Mutational analysis of a minibinder against a Psoroptidia PDZ protein

The surface covered on the target, Multi PDZ domain protein 1-like protein from Psoroptidia, ran from a groove between a strand and a helix, across a largely hydrophobic patch, to a methionine-rich helix. The 78-residue minibinder laid its C-terminal tail in the groove and its first helix over the patch. All structures and outcomes here were computed, and no affinity was measured.

Target sequence: MMVVMMMMMMMILEQNSTKIIELYKGPNGFGFSIVGGYESMHGNLPICVSKIIPNGSASIDGRLQKGDILLTVNGIDLNGLTHDEVVDILKNIDGECQLLILNGR

Starting binder sequence: SNPSSAEDKLIAFFLVIRYLRFKRRGVPEERREEVLREIERYLDSELGRRVRRKLERADGEDDLDPYIKLLGIKQIEV

Backbone model:
């Protein structure tokens, strides 16, 4: 979808940076929430961190922030995956998760 | 007019994120206004005005939760 693709390109150009972070799965997961994912009507919508859970792994690590865009998880490209597919990937990881992030700030 | 679709609300939500970043970075009002108009293109007029008013009152780094609730965005904890 052209509008969503243009929005993705503009976000990339405006941020100028990516970051790679490693999180370890805590007792209640990685400690963040996501929104977005593929929708057939509008094409690929990005996966975005919507919330950092207090005292969770992401919060304690401190590098992941609300508004960050997830590009890959353990090298898996999230482009074209649905919300539920990305959730399943993240929930099925044991131990360390390597995230390629487009900085949302 | 027609109620906004779930896809339209999700697109509008990403435009909300863009607007808040523009505001945080001091992007000129004209450029920020373009984003507000795009948000309103995806939402019915009542919802669009509610989102616009909330964004115009935002002061720097705002919590996304109010927009997630207002737009009914699917959010899953991982």

Each trial mutated the template, meaning the best binder so far, and was compared with it.

1. Serine was put in place of Ala6, a first-helix residue with no persistent target contact. The variant was predicted to bind about as tightly as the template, which was retained. Serine also found no partner, probably explaining the indifference.

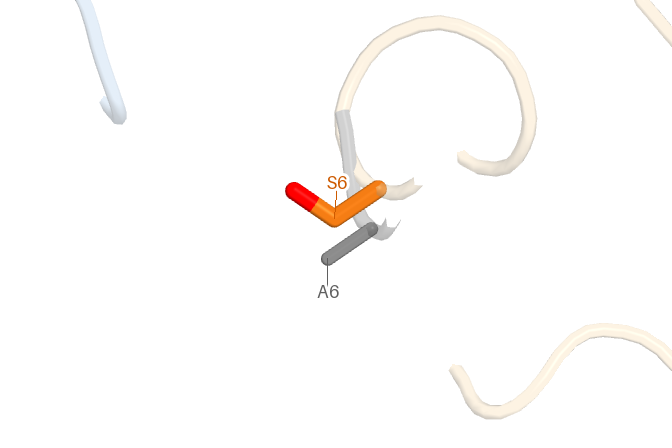
Serine (orange) in place of Ala6 (gray), with no target residue (otherwise blue) near enough to draw. Throughout, dashed lines are the polar contacts of just the one model drawn; the text counts only contacts that most of the models share.

2. Valine was tried in place of Ile68, which grazed target Ser50 from the fourth helix. This design was predicted to bind more tightly and became the template. Valine likewise grazed Ser50, so local contacts did not explain the gain. Elsewhere, binder Leu64 met target Lys66, and binder Glu7 left the like-charged target Glu39.

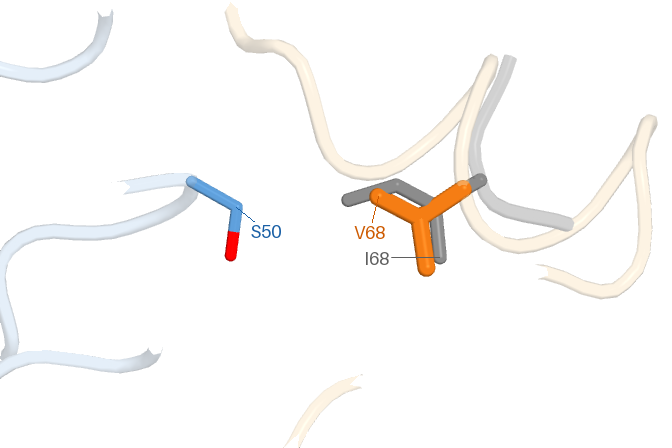
Valine in place of Ile68, beside target Ser50.

3. Tryptophan went in place of first-helix Arg24, which hydrogen-bonded to the backbone of target Gly104 and lay against target Arg105 despite their shared charge. Predicted to bind far more weakly, the variant was discarded. It could not be positioned reliably; possibly the bulky ring fitted poorly where flexible arginine had reached the backbone.

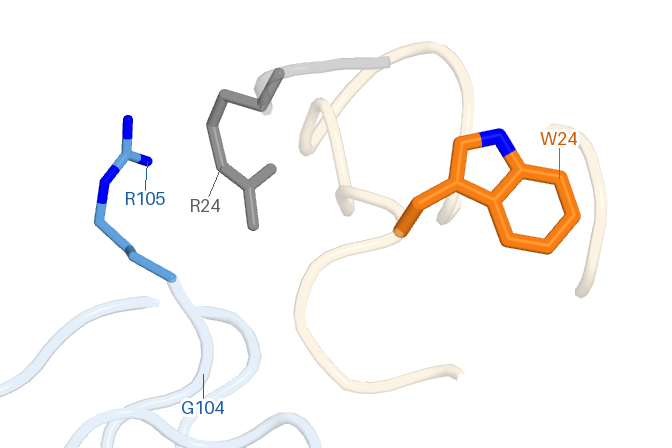
Tryptophan in place of Arg24, overlaid on the template pose near target Gly104 and Arg105.

4. Serine in place of Ala6 was paired with alanine in place of Ile11. Ala6 now brushed target His42, while Ile11, also in the first helix, rested against target Val4 and Met7. The pair was predicted to bind more weakly and was dropped. Serine hydrogen-bonded to His42, but alanine scarcely reached Val4 and Met7, suggesting a cost from lost hydrophobic packing.

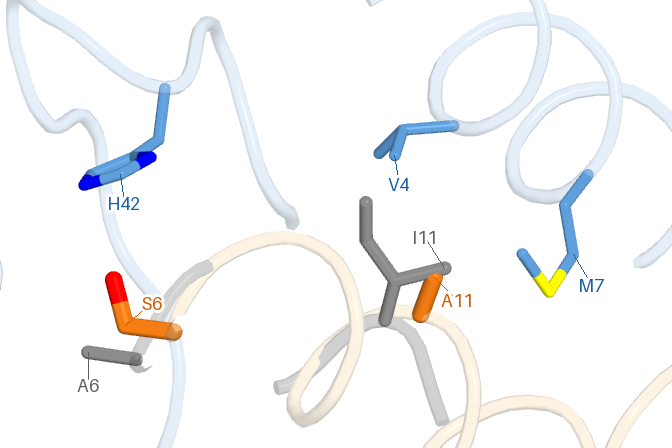
Alanine in place of Ile11 and serine in place of Ala6, with target Val4, Met7 and His42.

5. Serine in place of Ala6, near target His42, accompanied alanine in place of Asp62, a loop residue skimming target Lys66. Predicted binding was essentially unchanged, and the template stayed. Ala62 made a backbone hydrogen bond to Lys66, Ser6 had no lasting partner, and binder Glu7 again approached target Glu39. These effects may have been small or offsetting.

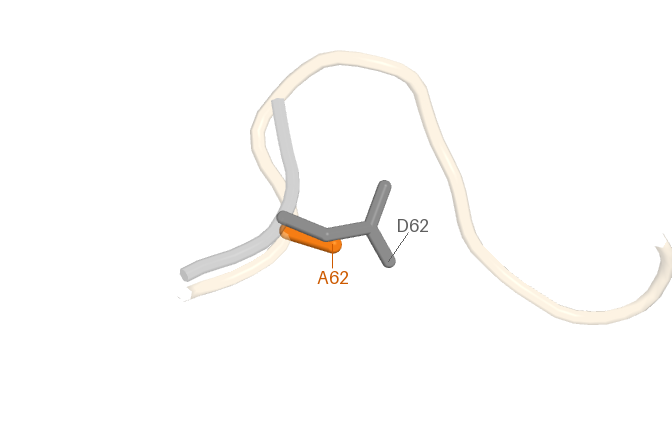
Alanine in place of Asp62, with no target residue near enough to draw.

6. The first helix received histidine in place of Glu7, glycine in place of Phe22 and glutamate in place of Arg24. The originals contacted target His42, Glu14 and the Gly104–Arg105 end, respectively. The combination was predicted to bind more weakly and was set aside. His7 engaged target Met5, His42 and Leu45, but Gly22 lost contact and Glu24 only grazed Arg105. Those losses, or glycine's tendency to loosen helices, may have been responsible.

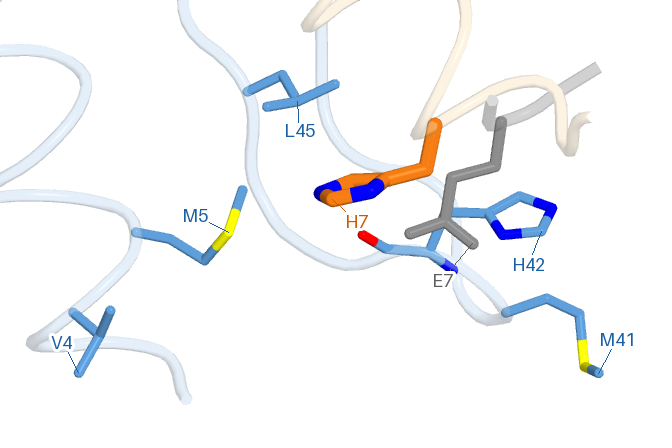
Histidine in place of Glu7, near target Met5, His42 and Leu45.

7. Alanine in place of Ile11, which met target Val4 and Met7, came with leucine in place of Arg21, which bonded to target Glu14 and Gly104 from the same helix. The variant was predicted to bind more weakly and was not kept. Ala11 lay against target His42 instead, and both Arg21's and binder Arg18's salt bridges to Glu14 disappeared. Lost packing and lost charge pairing were both plausible causes.

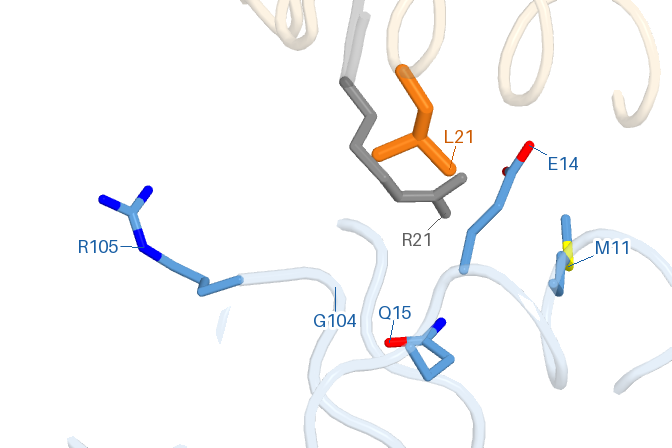
Leucine in place of Arg21, near target Glu14, Gly104 and Arg105.

8. Glutamate was put in place of fourth-helix Asp65, which formed a salt bridge with target Lys51, and threonine in place of Ile76, a tail residue against target His83 and Val87. The result, predicted to bind more tightly, became the template. Glu65 touched Lys51 without the bridge. Thr76 preserved the packing and a backbone hydrogen bond to target Ile34 while adding a hydrogen bond to His83. Its hydroxyl may suit that polar neighbour, although neither mutation was tested alone.

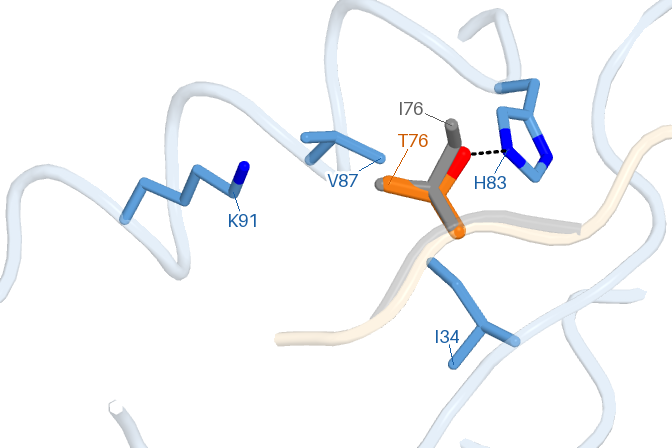
Threonine in place of Ile76, with target Ile34, His83 and Val87.

9. This trial combined alanine in place of Glu7, methionine in place of first-helix Leu10 and aspartate in place of the tail's Glu77. On the target, the first had touched Glu39 and His42, the second Gly36 and Leu45, and the third Ile53. The design was predicted to bind more tightly, and all three mutations were carried forward. Ala7 met target Met41 and His42, binder Met10 met target His42 and Leu45, and Asp77 added a hydrogen bond to target Ser33. That bond and the removal of an acid near Glu39 may have helped, but their contributions were inseparable.

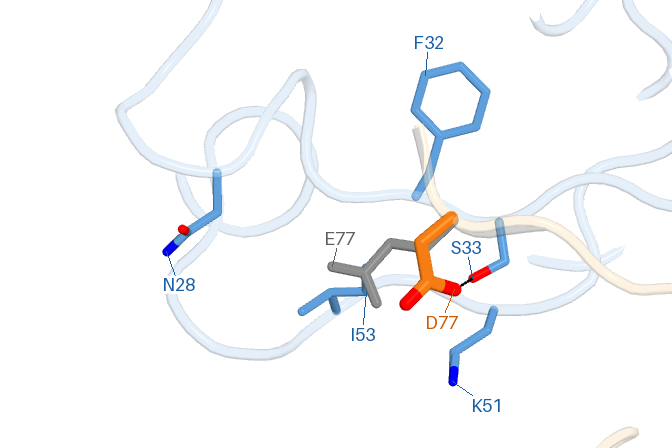
Aspartate in place of Glu77, near target Ser33 and Ile53.

10. Glutamine went in place of first-helix Arg18, which lay along target Met10 and formed a salt bridge with target Glu14. The variant was predicted to bind comparably, leaving the template unchanged. Gln18 touched target Met7 instead. Binder Arg21 still paired with Glu14, perhaps making Arg18's bridge dispensable.

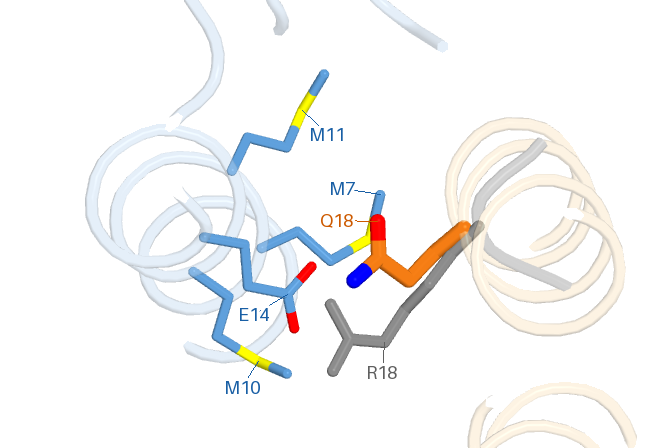
Glutamine in place of Arg18, near target Met7, Met10 and Glu14.

11. Leucine was tried in place of Phe14, whose ring projected from the first helix among target Met7, Met11, Val35, Gly36, Leu45, Pro46 and Cys48. This single mutant was predicted to bind far more weakly and was rejected. Leucine retained only Pro46, suggesting that hydrophobicity was insufficient without the ring's size and shape.

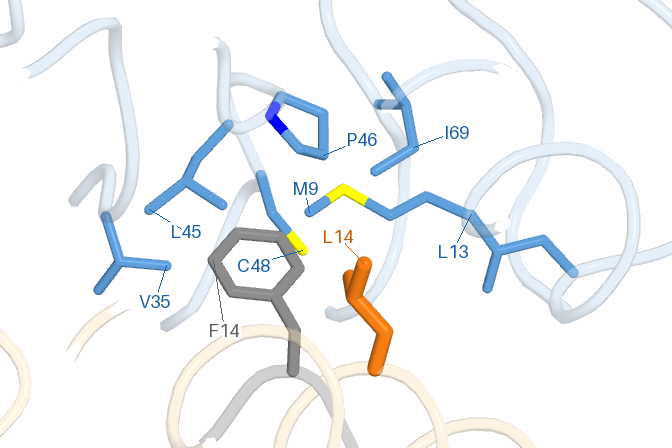
Leucine in place of Phe14, near target Val35, Leu45, Pro46 and Cys48.

12. Threonine in place of Ser5, a loop residue without a regular partner, was combined with alanine in place of Ile11, which contacted target Val4, Met7 and His42. The template stayed, since the variant was predicted to bind more weakly. Neither new residue held a contact, and binder Phe14 lost target Met11 and Val35. Shortening Ile11 was the likelier cause, consistent with trials 4 and 7.

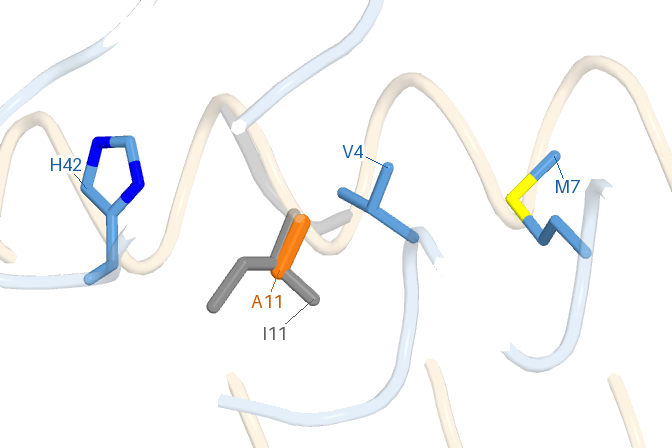
Alanine in place of Ile11, with target Val4, Met7 and His42.

13. Alanine was put in place of Ile11, Asp62 and Gln75. Ile11 had the partners just described, Asp62 skimmed target Lys66 and Arg105, and the tail's Gln75 lay over target Ser33 and Val35 while hydrogen-bonding to target Ser50. The design was predicted to bind more weakly and was dropped. Ala11 and Ala75 made only glancing contacts, a loss apparently not repaid by new bonds from Ala62 and its neighbours to Lys66.

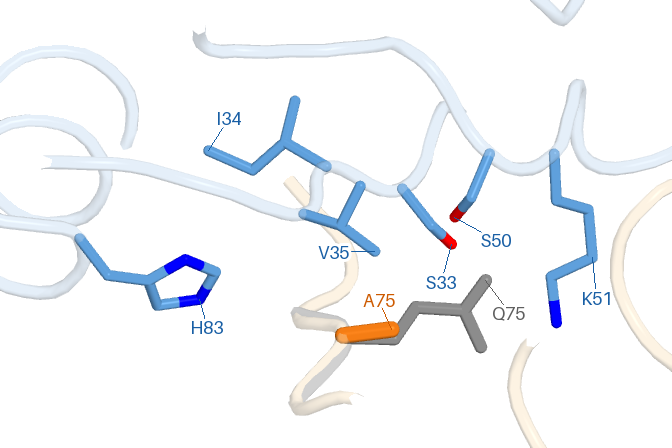
Alanine in place of Gln75, near target Ser33, Val35 and Ser50.

14. Glutamine in place of Glu65, which touched target Lys51, accompanied leucine in place of Gln75, the hydrogen-bond partner of target Ser50. Predicted to bind far more weakly, the pair was discarded. Gln65 kept Lys51 and bonded to the Ser50 backbone, whereas Leu75 still covered target Ser33 and Val35 but lost its hydrogen bond. Together with trial 13, this suggested a preference for glutamine's polar tip at position 75, without isolating it.

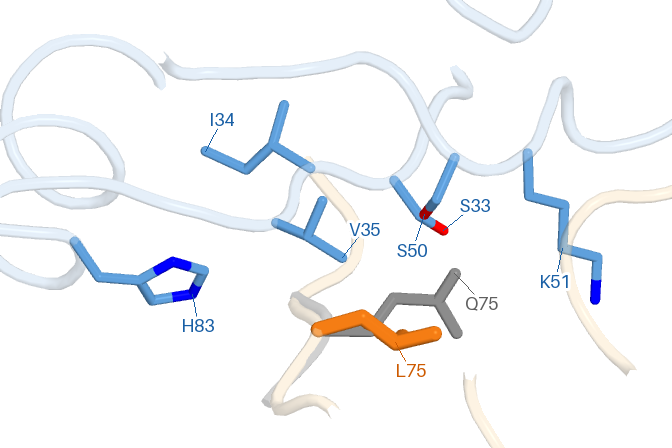
Leucine in place of Gln75, near target Ser33, Val35 and Ser50.

15. The binder received arginine in place of Tyr42, aspartate in place of Glu61 and alanine in place of Asp62. Second-helix Tyr42 had rested on target Val3; in the loop, Glu61 lacked a partner and Asp62 brushed target Lys66 and Arg105. Predicted binding hardly changed, so the template remained. Asp61 gained a salt bridge to Arg105 and a backbone hydrogen bond to Lys66, while Arg42 and Ala62 made only marginal contact. The polar gains may have balanced the lost packing.

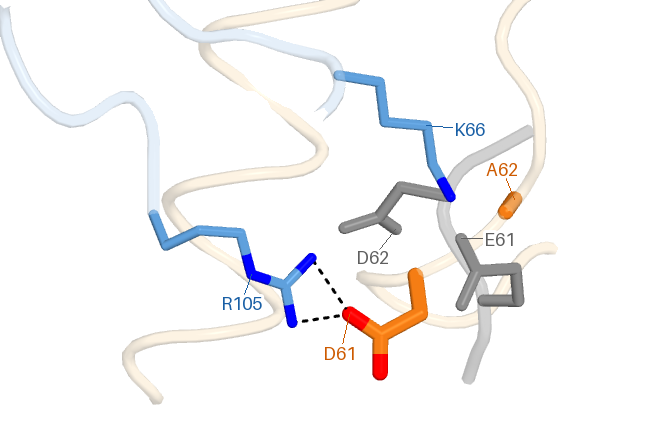
Aspartate in place of Glu61 and alanine in place of Asp62, with target Lys66 and Arg105.

16. Glutamate in place of Arg24 and methionine in place of Tyr42 joined isoleucine in place of Val78. Arg24 had touched target Arg105, and Tyr42 target Val3, while the terminal Val78 sat among target Phe32, Val87 and Leu90. The variant was predicted to bind far more weakly and was rejected. The binder shifted, and Glu24 and Met42 lost contact, although Ile78 additionally pressed against target Phe30 and Ile34. Crowding of the groove or loss of Arg24 could have contributed.

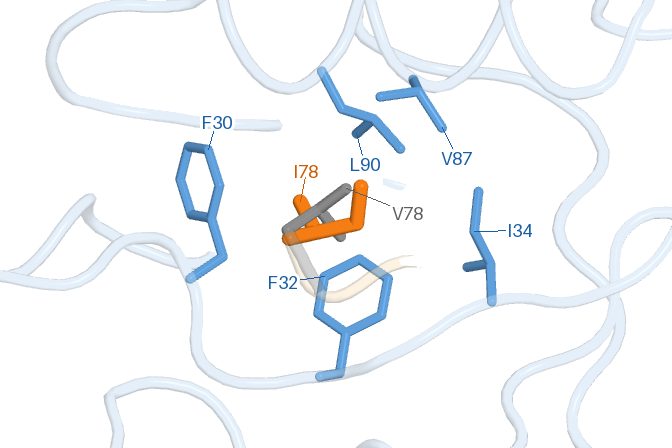
Isoleucine in place of Val78, among target Phe30, Phe32, Ile34, Val87 and Leu90.

The best design came from trial 9 and carried Ala7, Met10, Glu65, Val68, Thr76 and Asp77. Its interface was modelled with confidence, and it was predicted to bind far more tightly than the starting binder.

Final binder sequence: SNPSSAADKMIAFFLVIRYLRFKRRGVPEERREEVLREIERYLDSELGRRVRRKLERADGEDDLEPYVKLLGIKQTDV

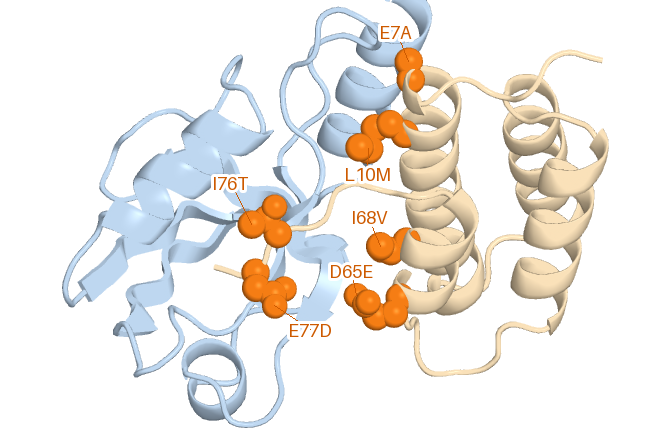
The final complex, with the target pale blue, the binder pale orange and the mutated side chains as orange spheres.

Overall, the predictions favored a first helix with a large aromatic residue at position 14 and a substantial hydrophobic one at 11, supported by arginines at 21 and 24 near target Glu14 and Arg105. In the tail, they favored backbone pairing along the groove, valine at the end, and polar side chains at 75, 76 and 77 that hydrogen-bonded to target Ser50, His83 and Ser33, respectively. Most of these preferences rested on combined mutations, and extra bonds from the loop around binder position 62 brought no evident benefit. The predictions argued against shrinking the binder's Phe14 or Ile11, replacing Arg24 with a bulky aromatic or an acid, and putting nonpolar residues in place of Arg21 or Gln75.